# Recognizing a Turicibacter gamma-glutamylcyclotransferase with a minibinder

A valine projecting from a helix marked the middle of the site on the target, a gamma-glutamylcyclotransferase from Turicibacter. Around it lay prolines and isoleucines, and beyond those, loops carrying charges of both signs. The starting design, a 64-residue minibinder, gathered nonpolar side chains from its helix, the following loop and its sheet around this valine, while its fourth strand paired with a stretch of target backbone.

Target sequence: MLTHQENELPIFVYGTLMLGERNYIDILHENLEHHEAASVKGELYYYRKEDYPALADGIHTVKGQLFYVKNLDKVLPPLDVIEGYIAPNHPENMYDRKILDVKTASGEIKKAYAYVINPRLIELEPNEFSLMETRCWKTFKG

Starting binder sequence: MSRFERILSRLERFPDYTYEPYEFRFDGRKIYVIIVYDPDGDRFAIIFDENRSDYRVEFYPPQQ

The two are predicted to dock like this:
């Protein structure tokens, strides 16, 4: 696969934006052309005050979905607002939008955007985060 | 703090964006509209019902 521009990358989703989960954002989900099961190296926390998962850096396997999205230049700005991504490496980012290596079910590695929790939030509010040992939002939900 | 207040708090940290928040009550439901103006002159609205998880996004002016 050739990556022409960063605005053509898929988005890795691992929480409430996944298909079948509670959050629907029309600009994202109505521009979805294709999706597939995927995973990344990381860690997954439950963020209590938001009632959703937070992806963090780590060495474990976190399960999610790759979203192949048209019109990414229209999709990302509203997502960035909703996720609290201000700018690259901004200290007040709630989430950082990073490009990660994502593994598909076939074993192929693809570059994708993902929103990764700013570790400062975990450091400032450690009682708001609990480790999700399954690293999978779908099996965690009560 | 409500989801509306949390989103506004996030927007306050965007130095080059401005926004106009609106709250409407319609048929017993609260509908929030946040019009966001990016620094390039484009604008979009984030629209949601307080009691639902869905978001709608509309761009202004509409694409041709």
């Amino acid at each position: 696969m050739l990556t022409h521009q960063e605005n053509e990358l898929p988005i890795f989703v691992y929480g409430t934006l996944m298909l079948g989960e509670r959050n629907y954002i029309d600009i994202l989900h109505e521009n979805l052309e294709h999706h597939e099961a995927a995973s990344v190296k990381g860690e997954l926390y439950y963020y209590r005050k938001e009632d959703y998962p937070a992806l963090a850096d780590g060495i474990h396997t976190v399960k999610g979905q790759l979203f192949y999205v048209k019109n990414l230049d229209k999709v990302l700005p509203p997502l960035d607002v909703i996720e609290g991504y201000i700018a690259p490496n901004h200290p007040e980012n709630m989430y950082d939008r990073k490009i990660l290596d994502v593994k598909t079910a076939s074993g192929e590695i693809k570059k994708a955007y993902a929103y990764v929790i700013n570790p400062r939030l975990i450091e400032l509010e450690p009682n708001e985060f609990s480790l999700m040992e399954t690293r999978c939002w779908k099996t965690f939900k009560g | 703090m409500s989801r509306f207040e949390r989103i506004l708090s996030r927007l306050e940290r965007f130095p080059d964006y401005t926004y106009e928040p609106y709250e409407f009550r319609f048929d017993g439901r609260k509908i929030y509209v946040i019009i966001v103006y990016d620094p390039d002159g484009d604008r979009f609205a984030i629209i949601f019902d307080e009691n639902r998880s869905d978001y709608r996004v509309e761009f202004y002016p509409p694409q041709q």

Binding was never measured, and every structure and outcome described here is a computed prediction. Each mutant was made from the best design up to that point, called the baseline, and compared with it.

## The binder's tail and helix

The binder was changed by Gln63Glu, with no net effect on predicted binding. In the binder's tail, Gln63 had only grazed target Lys74, and the glutamate found no lasting partner. An opposite charge near a lysine was apparently not enough to hold the tail in a salt bridge, and Gln63 was retained.

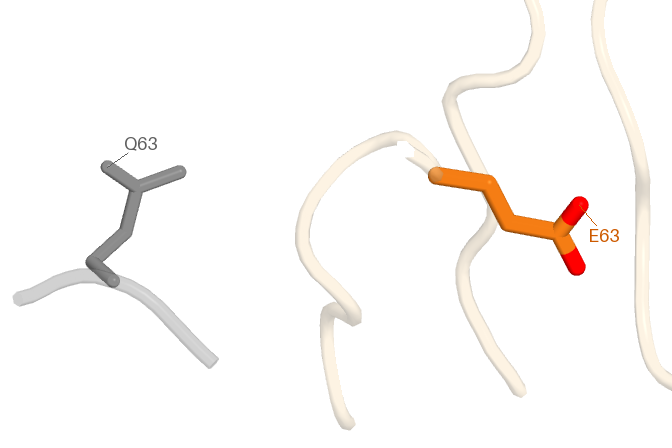
Gln63Glu, with the old binder laid onto the new pose, the old side chain gray and the new one orange; target residues, otherwise blue, are too distant to appear. The close-ups each come from a single predicted structure, whose polar contacts are dashed; only those that persist from model to model count as bonds in the text.

Introduced together, Arg10Lys + Leu11Phe + Arg13His + Pro15Thr were a setback for predicted binding. On the binder's helix, Arg10 had formed a salt bridge with target Glu50 and a hydrogen bond to the backbone of target Ile82. Leu11 had covered the central valine, target Val81, and Arg13 had paired with target Glu92, while Pro15 in the next loop brushed target Ile86. The mutant could not be placed reliably on the target, and no single substitution could be blamed. The set was discarded.

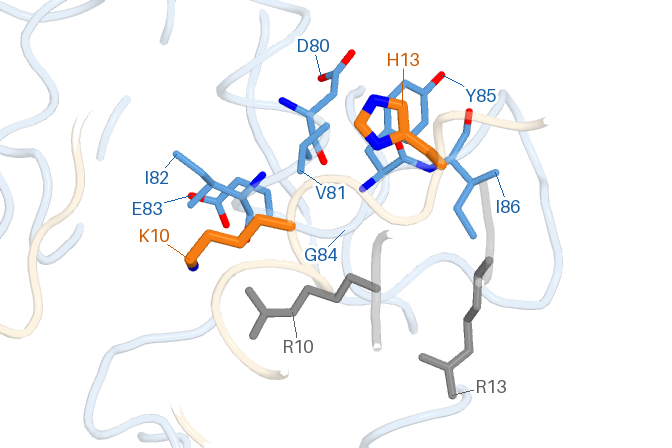
Arg10Lys and Arg13His, with the mutant laid onto the earlier pose beside target residues Asp80 through Ile86.

## The sheet and its connecting loop

When introduced into the binder, Asp54Val had no appreciable effect on modelled binding. In the loop before the fourth strand, valine rested against target Tyr24 just as aspartate had, although binder Tyr17 lost touch with target Val81. The contact with the target tyrosine seemed not to require a charge. Asp54 stayed.

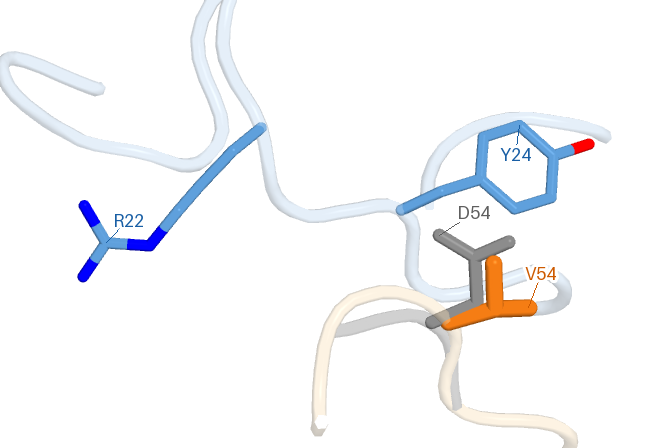
Asp54Val beside target Arg22 and Tyr24.

Under Ser53Leu, the predicted interface became neither stronger nor weaker. Both side chains lay against target Arg22 and Asn23, and in the mutant, binder Asp54 gained a hydrogen bond to the backbone of target Tyr24. Extra hydrocarbon probably had little to offer such polar neighbours, and the leucine was not kept.

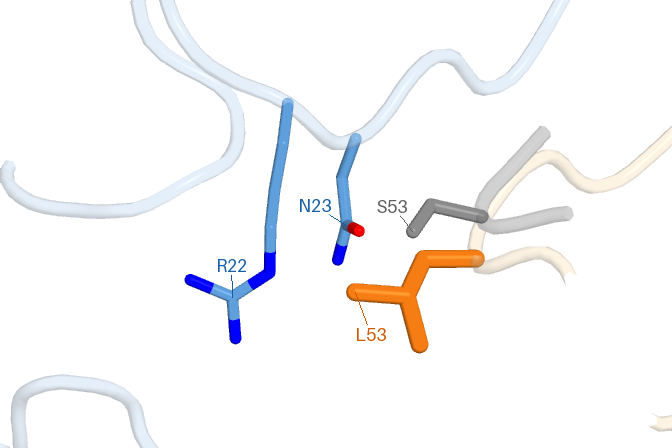
Ser53Leu beside target Arg22 and Asn23.

For computed binding, Ile46Leu was inconsequential. This third-strand position traded its contact with target Val81 for one with the adjacent Ile82. Moving the branch point of the side chain appeared to exchange one nonpolar contact for an equivalent one, leaving the baseline as it was.

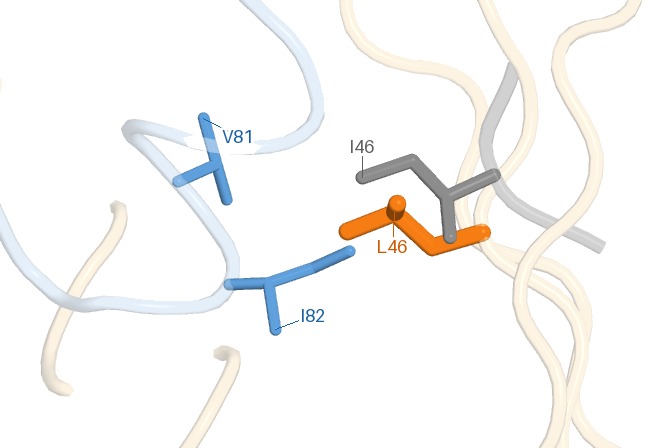
Ile46Leu with target Val81 and Ile82.

The binder was altered by Phe44His + Asp54Ser + Val57Ala + Gln63Ile, and a predicted impairment followed. Binder Phe44 had lain over target Pro77 and Pro78, and binder Val57 against target Ile27 and Pro78. The other two positions had met target Tyr24 and, faintly, Lys74. A more polar ring at 44 and a shorter side chain at 57 may have weakened the nonpolar face of the sheet, but the mutant gave no dependable pose and its substitutions were not separated. None was carried forward.

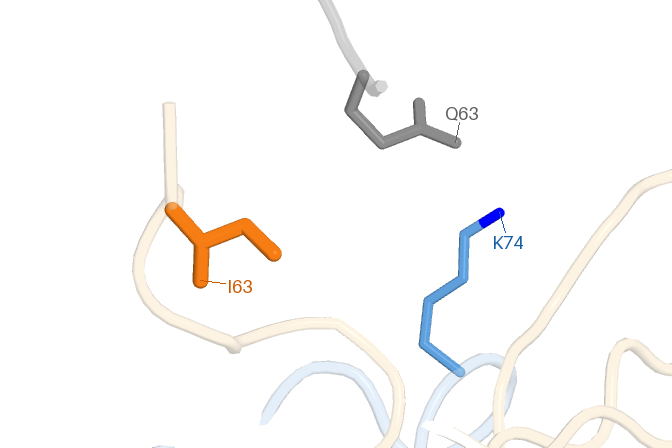
Gln63Ile near target Lys74, with the mutant laid onto the earlier pose.

Introduced alone, Ser53Arg was a large improvement for predicted binding, and it became the baseline. Where serine had merely touched target Arg22 and Asn23, arginine formed a salt bridge with target Asp51, despite lying near the like charge of Arg22. Elsewhere, binder Arg3 engaged target Glu50 and binder Phe14 reached target Asp80, while binder Tyr55 gave up a backbone hydrogen bond with target Asp26. Since leucine had made no difference here, the gain probably came from reach and positive charge more than from bulk.

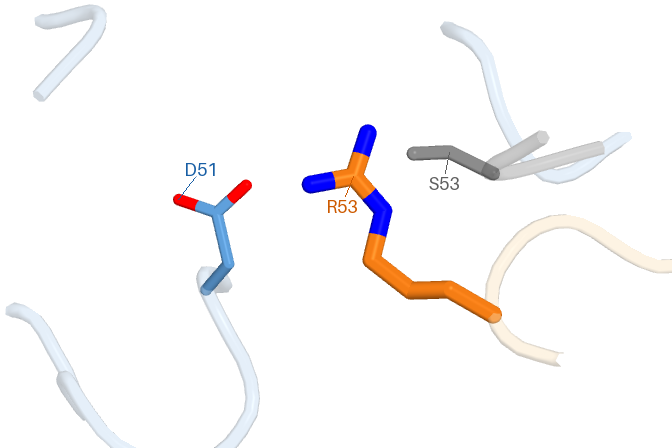
Ser53Arg and target Asp51, with the old binder laid onto the new pose.

When placed in this baseline, Phe44Met left modelled binding about the same. The binder's ring had covered target Pro77, Pro78 and Val81, and methionine kept the latter two. Binder residues 53 and 54 settled against target Arg22, while binder Arg3 released target Glu50. A flexible nonpolar chain could apparently stand in for the ring, but without an advantage it was not adopted.

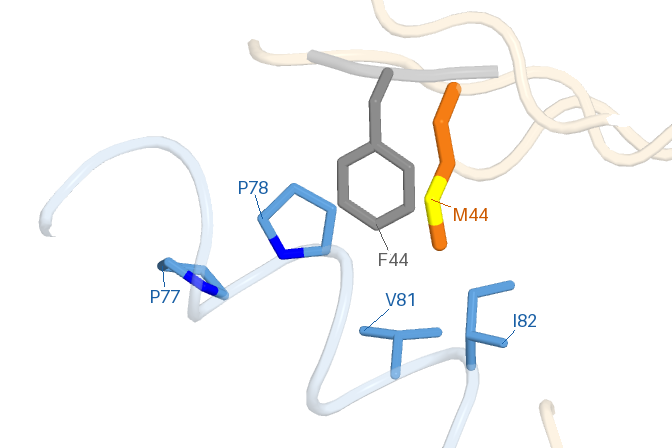
Phe44Met with target Pro77, Pro78, Val81 and Ile82.

## Contacts along the strand edge and the helix

Under Phe59Tyr, the computed interface became much weaker. On the fourth strand, Phe59 had rested against target Ile27 and Lys74. Tyrosine hydrogen-bonded to the backbone of Lys74 and touched target Pro78 but left Ile27, and binder Arg3 and Phe14 lost target Glu50 and Asp80, respectively. In this baseline, accommodating the hydroxyl may have cost more across the interface than the new bond repaid. Phenylalanine remained.

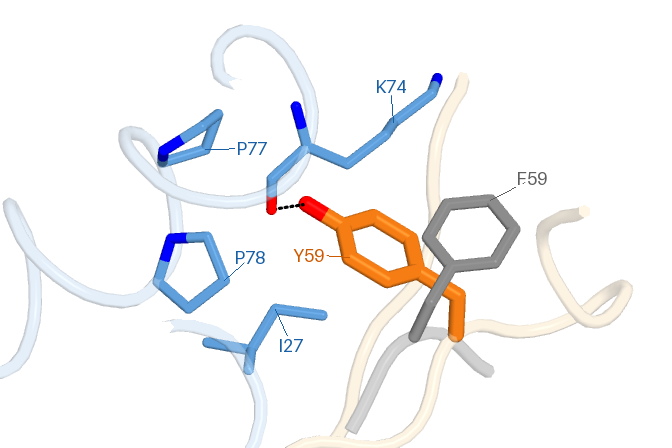
Phe59Tyr among target Ile27, Lys74, Pro77 and Pro78, with the old binder laid onto the new pose.

For predicted binding, Arg6Tyr was very harmful. From the binder's helix, Arg6 had made a salt bridge with target Glu50 and a hydrogen bond to the backbone of target Lys49. Tyrosine made neither and leaned on target Met94 instead. A neutral ring was presumably a poor replacement for a flexible, charged hydrogen-bond donor facing this loop, and it was rejected.

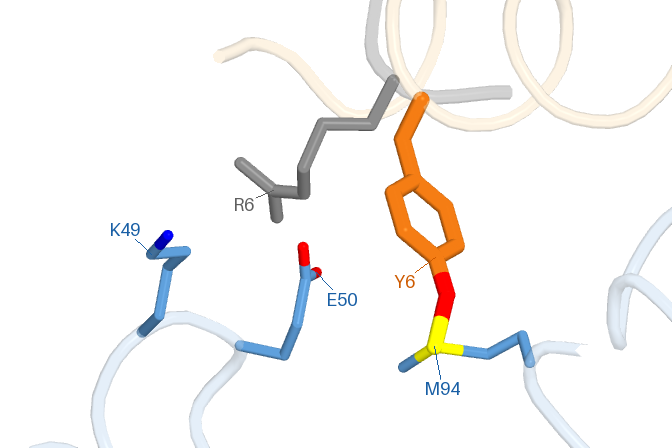
Arg6Tyr with target Lys49, Glu50 and Met94.

The binder was changed by Asp54Trp, and modelled binding was impaired. In this baseline, Asp54 had formed a salt bridge with target Arg22. Tryptophan instead spread across target Leu17, Asn23, Ile25 and Ile82, while binder Arg3 and Arg6 both lost their salt bridges with target Glu50. Valine had been tolerated earlier, so the large ring and the accompanying rearrangement may have mattered as much as the missing charge. Asp54 was kept.

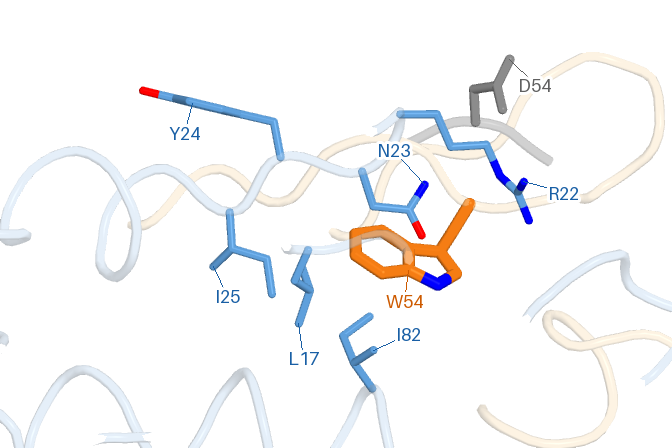
Asp54Trp with target Leu17, Arg22, Asn23, Tyr24, Ile25 and Ile82.

Introduced into the fourth strand, Tyr55Ala was a severe setback for predicted binding. The binder's tyrosine had fitted against target Asn23, Ile25 and Ile82, whereas alanine scarcely reached target Asn23 and Tyr24. The binder shifted, losing contacts from Arg3 to target Glu50 and from Phe44 to target Pro77. The ring, which was retained, seemed to seat the binder by spanning the target's loop and helix.

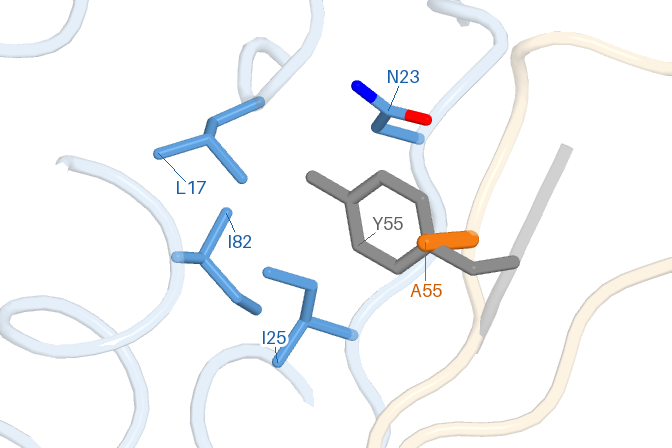
Tyr55Ala with target Leu17, Asn23, Ile25 and Ile82.

When introduced into the helix, Arg10Phe improved computed binding and joined Ser53Arg in the baseline. Arginine had paired with target Glu50 and touched target Met94, while phenylalanine lay along target Gly84, Tyr85 and Ile86. Binder Arg3 and Arg6 also lost their salt bridges with Glu50, and both now met target Tyr52. Glycine leaves the backbone accessible to a flat ring, and covering that surface plausibly outweighed the lost ion pairs.

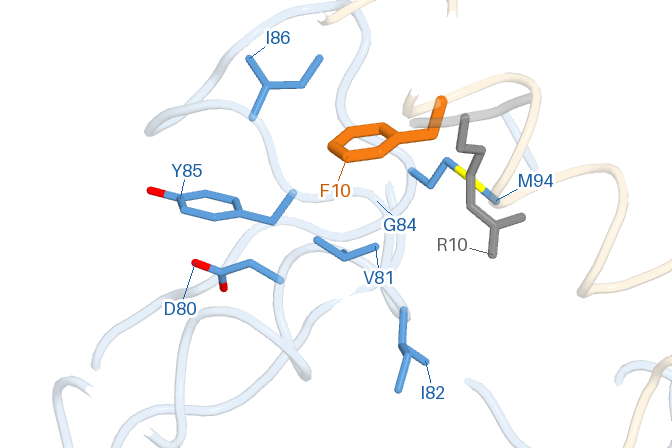
Arg10Phe with target residues including Gly84, Tyr85, Ile86 and Met94.

Under Phe59Tyr, now made in the baseline carrying Phe10, the predicted interface was neither stronger nor weaker. Tyrosine preserved the backbone hydrogen bond to target Asp26 and the contacts with target Ile27 and Lys74, losing only Pro78. Keeping Ile27 may explain why a substitution that had been so costly was now tolerated. It was not adopted.

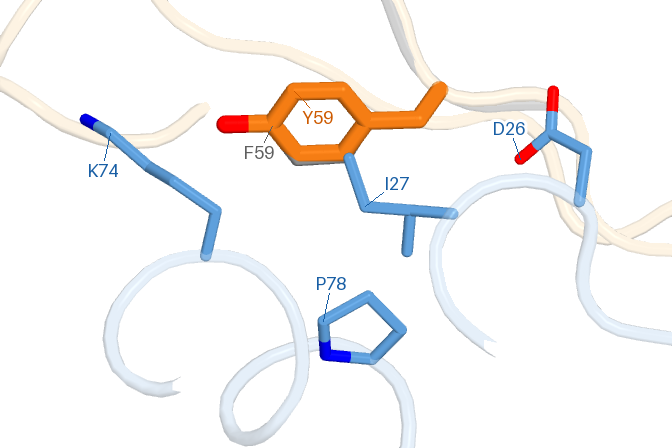
Phe59Tyr with target Asp26, Ile27, Lys74 and Pro78.

For modelled binding, Arg3Pro was strongly harmful. Near the start of the binder's helix, Arg3 had lain against target Tyr52, and proline held no stable contact. Binder Ile7, Phe14 and Tyr17 also parted from target Ile82, Glu92 and Val81, respectively, although binder Ile46 gained nonpolar contacts. In this sequence, proline may have altered how the helix sat on the target. The baseline was unchanged.

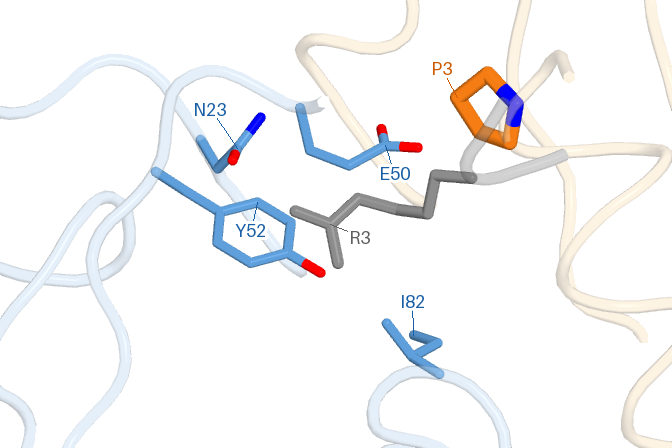
Arg3Pro with target Asn23, Glu50, Tyr52 and Ile82.

The binder was changed by Leu11Phe, and what followed was a loss of predicted binding. Both residues touched target Val81, but in the mutant, binder Phe10 lost target Tyr85 and binder Phe14 lost target Glu92. The larger ring gained no new partner and may have crowded its aromatic neighbours, so it was set aside.

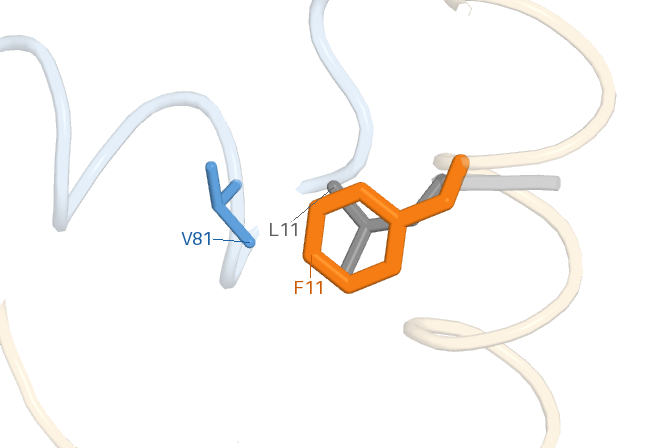
Leu11Phe beside target Val81.

Introduced at the strand edge, Phe59Trp was a major setback for computed binding. Tryptophan kept target Ile27 and hydrogen-bonded to target Glu30, but lost target Lys74 and Pro78 along with the backbone hydrogen bond to target Asp26. A new salt bridge from binder Arg56 to Asp26 did not compensate. The indole was probably too large for the space that phenylalanine filled, and Phe59 stayed.

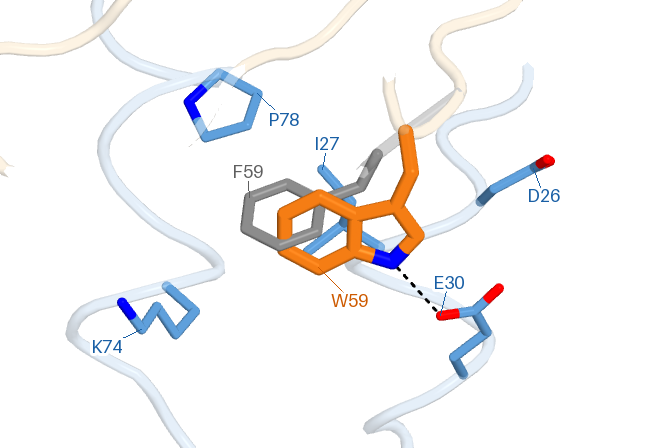
Phe59Trp with target Asp26, Ile27, Glu30, Lys74 and Pro78.

When introduced together, Arg3Pro + Leu11Ile + Asp16Glu + Asp38Met improved predicted binding and became the baseline. Binder position 3 exchanged target Tyr52 for Glu50, and binder Arg6 recovered its salt bridge with that glutamate. Ile11 kept the contact with target Val81, and loop position 16 had no lasting partner before or after. On the second strand, Met38 settled on target Pro77, which aspartate had only skimmed. That nonpolar pairing was a plausible contributor, but no substitution could be credited separately. The contacts did not establish why Pro3, so damaging alone, was accommodated in this company.

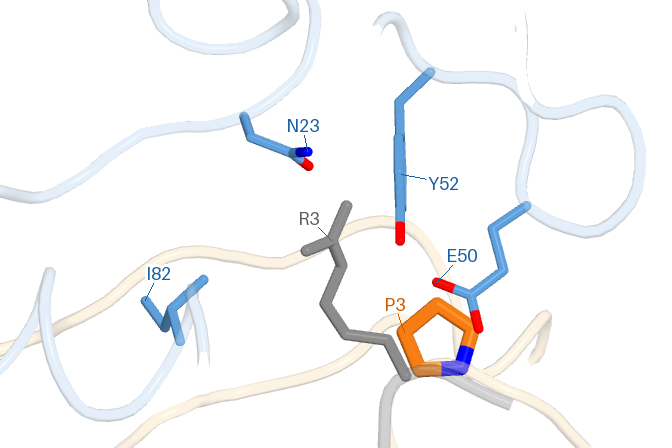
Arg3Pro within the combined mutant, with target Asn23, Glu50, Tyr52 and Ile82.

## The interface as a whole

The best design carried Arg3Pro + Arg10Phe + Leu11Ile + Asp16Glu + Asp38Met + Ser53Arg. It was predicted to bind far better than the starting binder, and its interface was modelled with confidence.

Final binder sequence: MSPFERILSFIERFPEYTYEPYEFRFDGRKIYVIIVYMPDGDRFAIIFDENRRDYRVEFYPPQQ

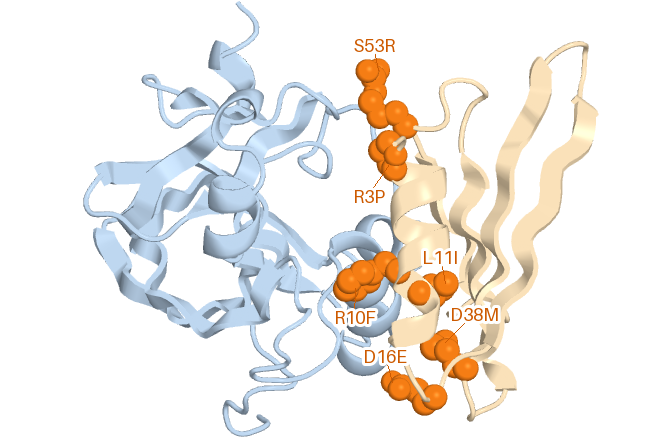
The final complex, with the target pale blue, the binder pale orange and the side chains that differ from the start as orange spheres.

The predictions favored a nonpolar centre with side chains of carefully matched size. On the binder's helix, this meant phenylalanine at 10 over target Gly84 and Ile86, and leucine or isoleucine at 11 against target Val81, which binder Phe14 and Tyr17 also covered. On the sheet, it meant tyrosine at 55 spanning target Ile25 and Ile82, and phenylalanine at 59 beside target Ile27 and Lys74, with the fourth strand hydrogen-bonded to target Tyr24 and Asp26. Binder positions 44 and 46 accepted similar nonpolar replacements, and methionine at 38 covered target Pro77 as part of a favorable combination.

At the rim, the predictions favored long, positive side chains directed at the target's acids, above all binder Arg53 toward target Asp51 and binder Arg6 toward the loop bearing target Glu50. Binder Arg13 and Asp54 also paired with target Glu92 and Arg22. The changes to avoid, by the same predictions, were alanine at 55, tyrosine at 6, phenylalanine at 11, and tryptophan at 54 or 59. Tyrosine at 59 and proline at 3 were tolerated in one sequence and very costly in another, so neither could be judged apart from the rest of the binder.